# Shaping a minibinder for a DUF503 protein

The target is a DUF503 domain-containing protein from a candidate division WOR-3 bacterium.

Target sequence: MTVNLLIIDCLCGNGHSLKDKRRFLNSLFAQLKKEFNISIVEIDYQDLWQRSKLAICFVNNSSENSFKTKNNLLKFLENYPNFTILDYHYQKLY

Starting minibinder, 93 residues: PTDEELREIVRRMVAAVAKRDGPELLRRANAAAARSDDPEIGRLPEAGRFIIKKINEAVDQVIAAGDYTEAEKLRIEDLARSLAIRLMYSMLQ

The two are predicted to dock like this:
Amino acid sequence: MTVNLLIIDCLCGNGHSLKDKRRFLNSLFAQLKKEFNISIVEIDYQDLWQRSKLAICFVNNSSENSFKTKNNLLKFLENYPNFTILDYHYQKLY
Amino acid sequence: PTDEELREIVRRMVAAVAKRDGPELLRRANAAAARSDDPEIGRLPEAGRFIIKKINEAVDQVIAAGDYTEAEKLRIEDLARSLAIRLMYSMLQ
């Protein structure tokens, strides 16, 4: 069993309000949860219209599967319209 | 291959992409900046999409040209993604 943390620093959406950003993130979170068994939340920049820091937590049954899931999450985000990864950090907690 | 050999393969691949595709990356980033109210932020999405596309194409070629295990392929992809982000910032500075 592994417990994994992926932190994403990002630009999200092209909106002109916090409401636009919330709508964008809610849609992104819903699509991520359909594709992946994860927990996700915004952990910083809540007051900025286009900047966000996202925390993703997930469990897996092996380090190999955890690394595969991490890569697939990053691939999904790389291809998501109006989402730009500025940096990321991955840490296996267990 | 050892992990250090994989790192070197990826470094050479990224250097080749930077040399070949760097001018177009800058041209696209500058065009996006010119259309933006905040040029510093406005160029990042276009630069990111372009460099990730070019790096992923190069990764596919490297993987196809070699005989890598699944673990090695995942390692190559991870190393390439990390270096692509750094390359984008280096070229836009």

The site spans a target helix, bearing Phe67, Lys70, Asn71 and Glu78, and neighboring strands that present Leu11, Leu86, Asp87 and Tyr88. The binder's helix 2 lies against target Leu11 and Glu78, while its helix 3 runs from the target helix across to the strands. Every structure and binding effect described here is a computer prediction, not a measurement. Each trial makes substitutions in the best binder so far, called the baseline.

## Helix 3 along the target helix

Trial 1 makes E77F/S82E, and the binder is predicted to attach far less firmly. In the baseline, binder Glu77 forms a salt bridge with target Lys75, and binder Ser82 grazes target Tyr88. Phenylalanine cannot keep that bridge, and the new glutamate adds negative charge near target Asp87. Either could hurt, but the variant has no reliable pose to inspect.

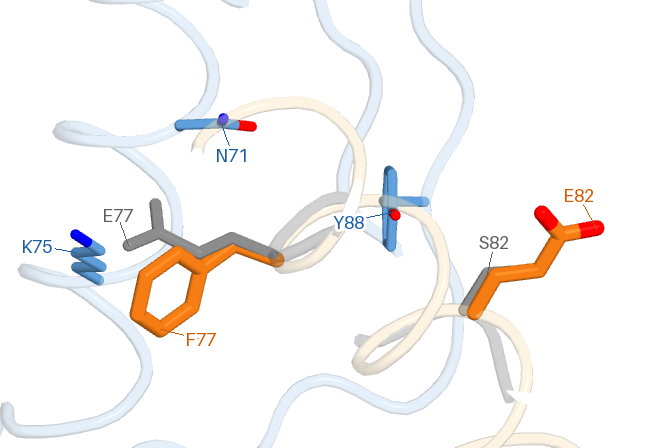
E77F/S82E overlaid on the baseline pose, with old side chains gray, new ones orange, and target Asn71, Lys75 and Tyr88 blue. Each close-up shows one of several predicted models, with close polar atoms joined by dashes; the text counts only contacts that most of the models share.

In trial 2, the L74Y/E77W variant is computed to perform far worse than the baseline. Binder Leu74 normally nestles against target Phe67, Lys68 and Asn71. Two bulky aromatics may crowd this helix face, though with no dependable placement for the variant, that remains an inference.

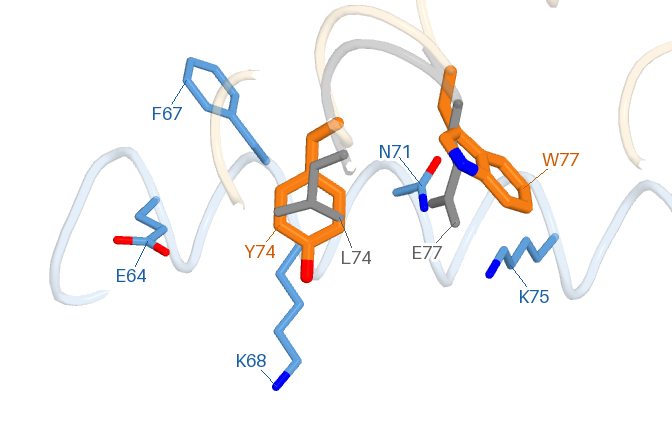
L74Y/E77W beside target Phe67, Lys68, Asn71 and Lys75.

After R81K in trial 3, modelled binding moves sharply downward. Binder Arg81 rests on target Leu74 and Tyr88 and pairs with target Glu78. Lysine keeps the charge yet yields no convincing complex, suggesting that arginine's reach and flat, hydrogen-bonding guanidinium group matter too.

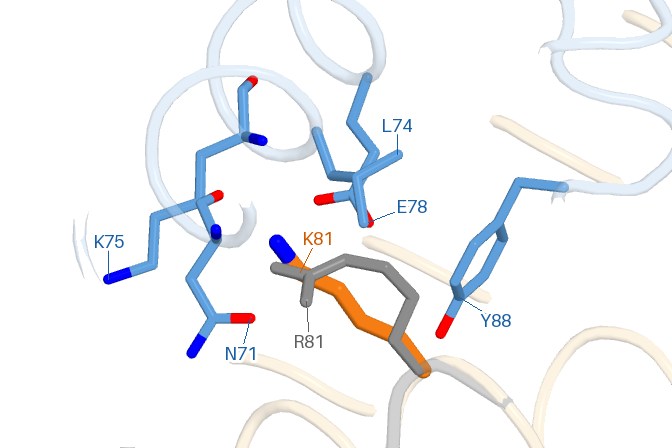
R81K overlaid on the baseline pose, near target Leu74, Glu78 and Tyr88.

Introduced in trial 4, E77W/R81S produces a large predicted loss in binding. The pair removes the binder's salt bridges to target Lys75 and Glu78, and serine is probably too short to replace arginine's packing. How this variant would sit is uncertain.

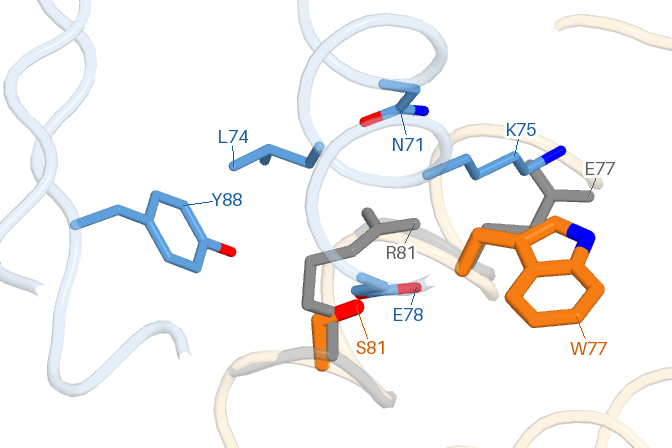
E77W/R81S overlaid on the baseline pose, near target Leu74, Lys75, Glu78 and Tyr88.

## The Leu11 patch and the polar contacts

Carrying P45M, the binder in trial 5 is expected to attach far more firmly, and it becomes the baseline. Like the proline, Met45 lies against target Leu11. Elsewhere, binder Ile41 now meets target Gln50, and binder Arg81 hydrogen-bonds to target Asn71. A longer, flexible hydrophobic side chain may fit the patch better, and replacing proline restores a backbone NH that could steady helix 2.

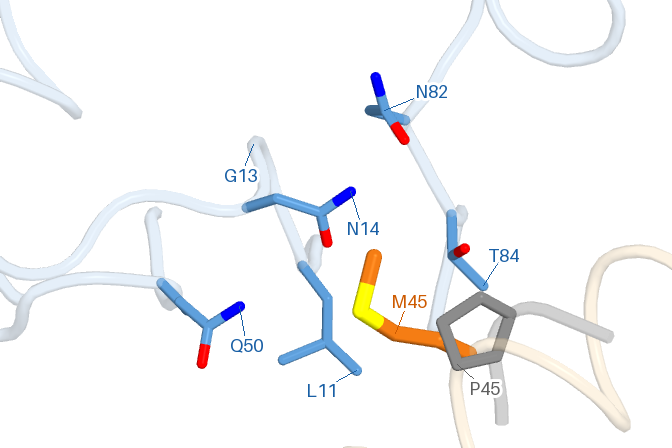
P45M with target Leu11, Gln50, Asn82 and Thr84.

Trial 6, L74F/D78E/R81Q, performs far worse than the baseline in the prediction. It alters the binder's leucine against target Lys68 and Asn71, lengthens its acid paired with target Lys70, and removes its charge facing target Glu78. No trustworthy pose emerges. Losing arginine is a plausible cause given R81K, but the substitutions cannot be separated.

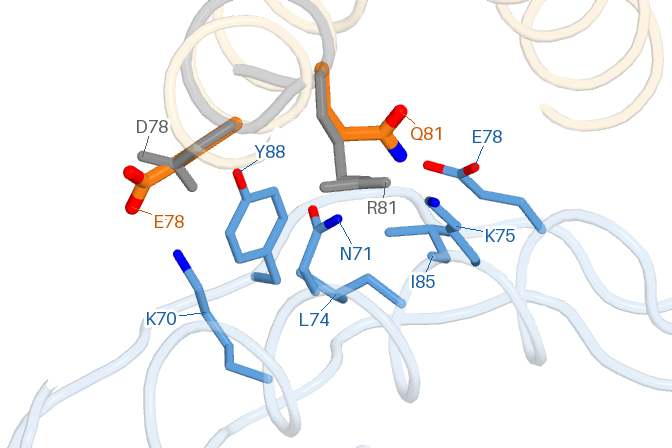
D78E/R81Q overlaid on the baseline pose, near target Lys70, Asn71, Glu78 and Tyr88.

With R49W/D78W in trial 7, computed binding falls steeply. Binder Arg49 hydrogen-bonds to the backbone of target Tyr80 and Phe83, while binder Asp78 pairs with target Lys70. Large, neutral indoles seem a poor match for these polar roles, and the variant finds no clear binding position.

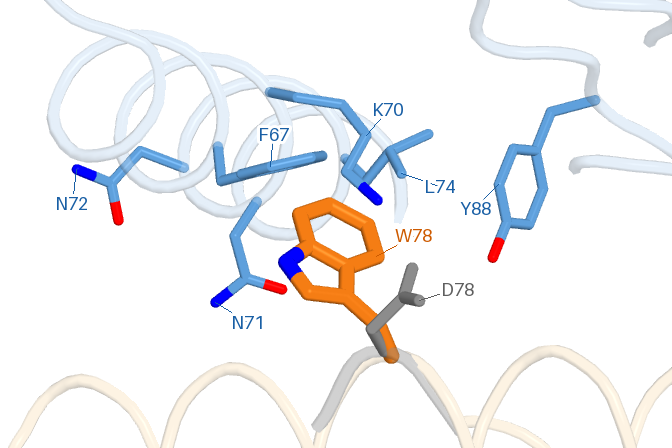
D78W overlaid on the baseline pose, near target Phe67, Lys70 and Tyr88.

In trial 8, R49K produces essentially no change in predicted binding, so the baseline stays. Lysine gives up the arginine's backbone hydrogen bonds and makes no lasting contact of its own. Those bonds therefore look dispensable, which points to tryptophan's bulk or the loss of binder Asp78 in the previous trial.

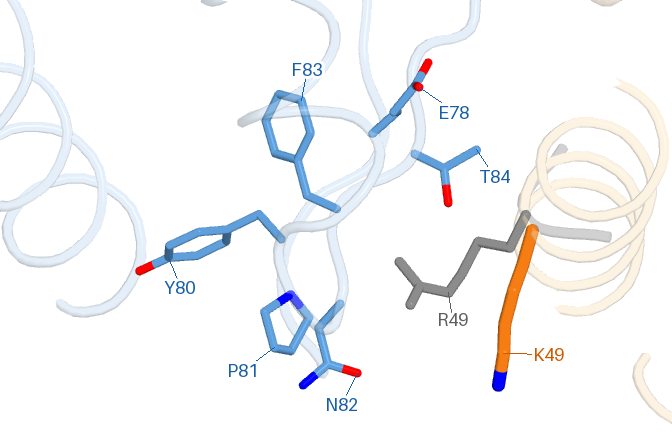
R49K with target Tyr80, Asn82 and Phe83.

Trial 9 combines D37S/L44M/N56I, and the binder is predicted to hold less firmly. Binder Leu44 sits against target Leu11 and Leu86, whereas methionine only skims them, and isoleucine cannot make binder Asn56's hydrogen bond to target Glu78. Binder loop residue 37 hardly reaches target His16 either way. Contacts with target Asn71 and Asp87 also disappear, so several small losses may add up.

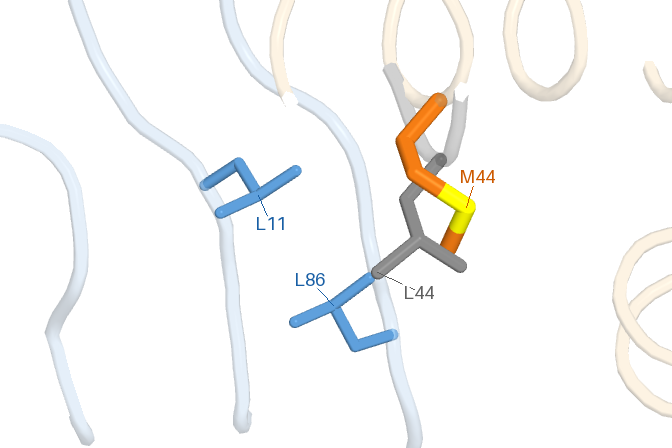
L44M with target Leu11 and Leu86.

The I41E/G48H/L74Y variant of trial 10 fares far worse in the model, with no well-defined complex. It puts a charge where binder Ile41 meets target Leu11 and Gln50, a ring where binder Gly48 approaches target Thr84, and another ring against target Lys68 and Asn71. Burying an acid and crowding the interface are both possible costs.

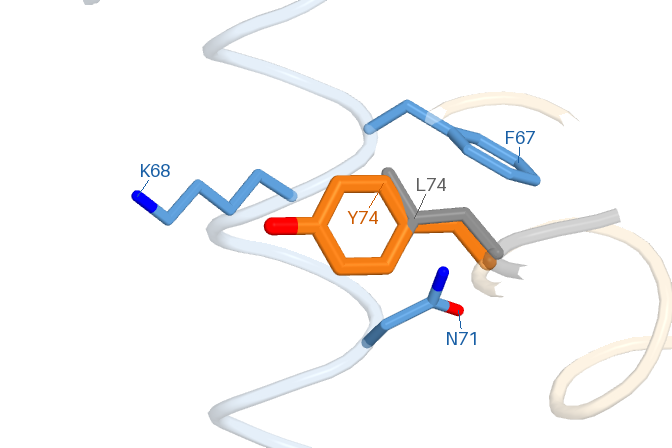
L74Y with target Phe67, Lys68 and Asn71.

## Across the target strands

After I52T/S82R in trial 11, modelled binding moves upward, and both substitutions join the baseline. Binder Thr52 leans on target Glu78 as isoleucine did. Where serine only brushed target Tyr88, binder Arg82 lies against it, hydrogen-bonds to its backbone and forms a salt bridge with target Asp87. These additions plausibly outweigh the contacts lost elsewhere by binder Leu44, Arg81 and Ile85, although neither substitution is tested alone.

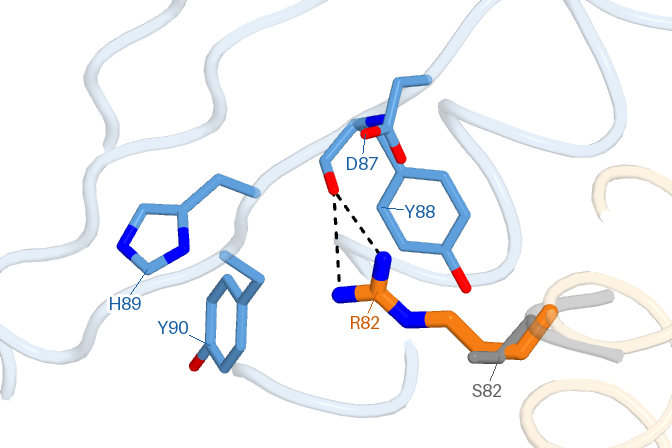
S82R with target Asp87, Tyr88, His89 and Tyr90.

In trial 12, M45A/R82D/Y89I causes a large loss in computed binding. Binder Met45 reaches target Leu11 and Asn82, while alanine makes only glancing contact. Binder Asp82 forfeits the arginine's bonds and may be repelled by target Asp87. Binder Ile89 loses the tyrosine's packing on target Leu86 and its hydrogen bond to that residue's backbone.

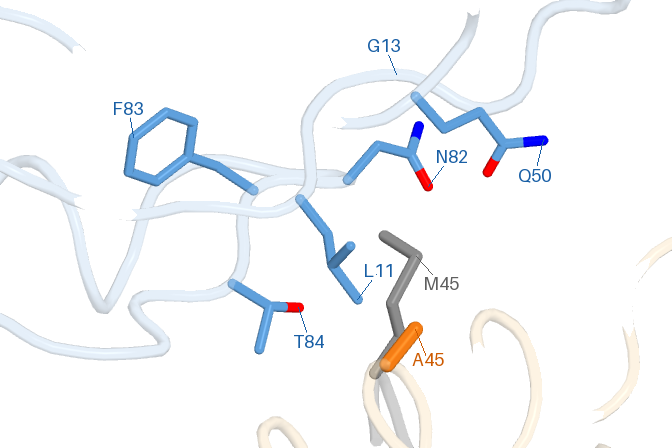
M45A with target Leu11, Asn82 and Thr84.

Carrying I41V/A84G/Y89H, the binder in trial 13 is predicted to attach more firmly, and all three are kept. Binder Val41 still meets target Leu11 and Gln50, binder His89 preserves both interactions with target Leu86, and binder position 84 makes no consistent contact before or after. Binder Leu44 regains target Leu86, but otherwise the contacts do little to explain the gain.

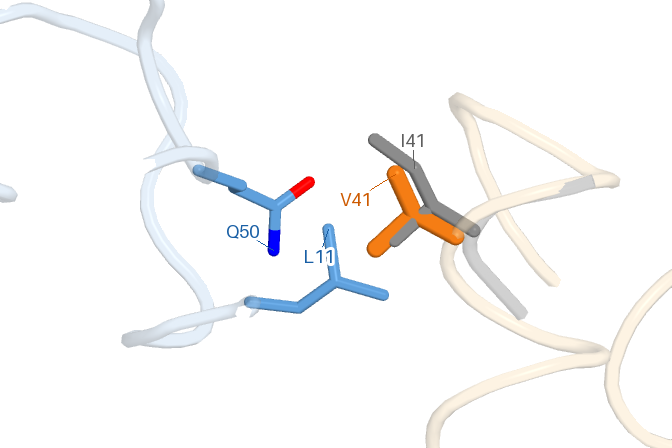
I41V with target Leu11 and Gln50.

Trial 14 restores two starting residues with M45P/R82S, and its predicted performance is worse than the baseline's. Proline keeps target Leu11 but not Asn82, serine drops the bonds to target Asp87 and Tyr88, and binder Val41 loses its packing. This fits the idea that both positions benefit from reach.

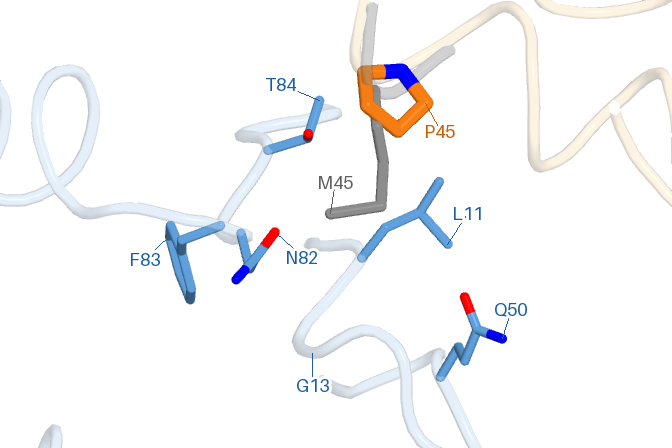
M45P with target Leu11, Gln50 and Asn82.

## The target helix and its neighboring strand

With G48S/L74M in trial 15, modelled binding moves downward. Binder Ser48 lightly touches target Thr84, as glycine did, and also target Ile85. Binder Met74 retains target Phe67, Lys68 and the backbone hydrogen bond to Asn71, but no longer packs against that asparagine. Binder Met45 loses target Asn82 and binder Asn56 loses its bond to target Glu78, perhaps because helix 2 shifts.

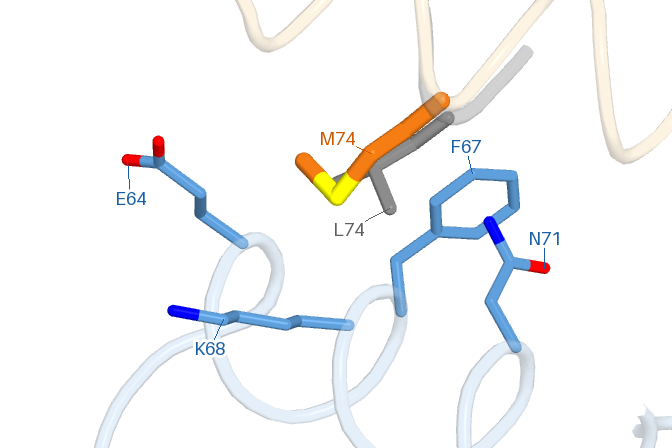
L74M with target Phe67, Lys68 and Asn71.

Introduced in trial 16, I85R produces a predicted loss in binding. The binder trades isoleucine's packing against target Tyr88 for a hydrogen bond to the backbone of target Ile85. Binder Arg81 gains packing on target Glu78, but binder Asn56 and Asp78 each lose a hydrogen bond. Hydrophobic cover for the tyrosine appears worth more than the new polar link.

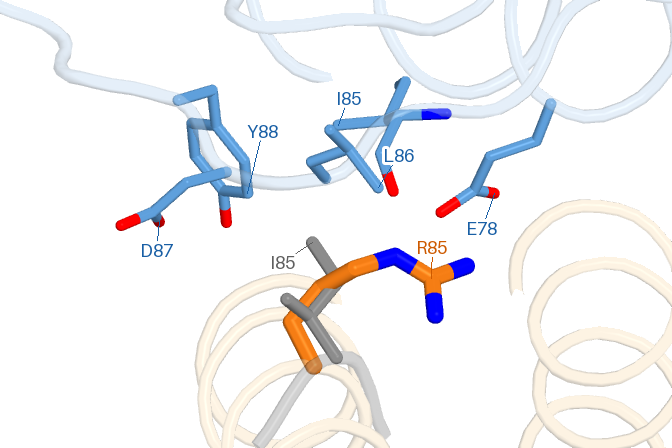
I85R with target Glu78, Ile85 and Tyr88.

Trial 17 makes R75Q/E77Q, and the binder is expected to attach with about equal firmness, leaving the baseline in place. Binder position 75 stays at the fringe of target Phe67, while binder Gln77 loses the salt bridge to target Lys75. Target Asn71 switches its hydrogen bond from binder Leu74 to binder Arg81. The bridge apparently contributes little, or its loss is offset.

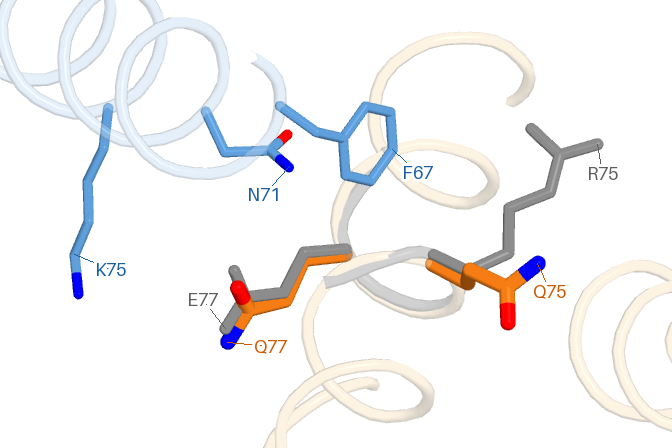
R75Q/E77Q with target Phe67, Asn71 and Lys75.

## What this target wants

The best design comes from trial 13. It carries I41V/P45M/I52T/S82R/A84G/Y89H and is predicted to bind far better than the start, with a confidently modelled interface.

Final sequence: PTDEELREIVRRMVAAVAKRDGPELLRRANAAAARSDDPEVGRLMEAGRFITKKINEAVDQVIAAGDYTEAEKLRIEDLARRLGIRLMHSMLQ

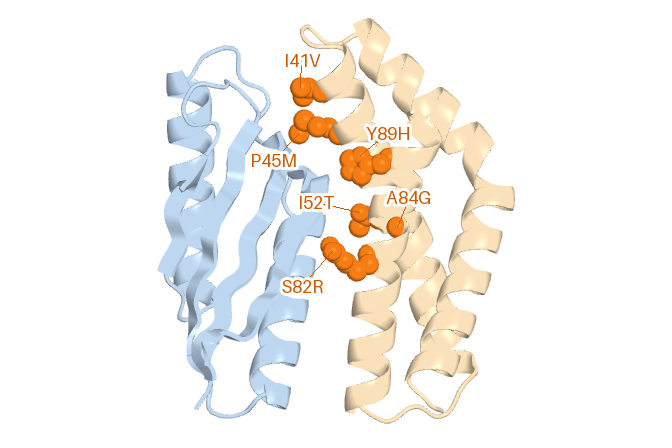
The final complex, with the target pale blue, the binder pale orange and side chains that differ from the start as orange spheres.

On helix 2, the predictions favor a hydrophobic cluster over target Leu11, formed by binder Val41, Leu44 and Met45. Methionine in place of proline at 45 is the one gain traced to a single substitution. Further along, binder Thr52 and Asn56 give target Glu78 polar neighbors.

On helix 3, they favor matched charges around target Tyr88: binder Asp78 for target Lys70, binder Arg81 for target Glu78, and binder Arg82 for target Asp87. Aliphatic binder residues Leu74 and Ile85 cover target Phe67 and Tyr88, and a hydrogen-bonding ring at binder position 89, histidine or tyrosine, engages target Leu86. Binder Arg49 and Glu77 appear to tolerate similar polar replacements.

The predictions argue against replacing binder Arg81, even with lysine, and against arginine at binder position 85. They also disfavor aromatics at binder positions 74, 77 and 78 and acids at 41 and 82, though that evidence comes only from combined substitutions.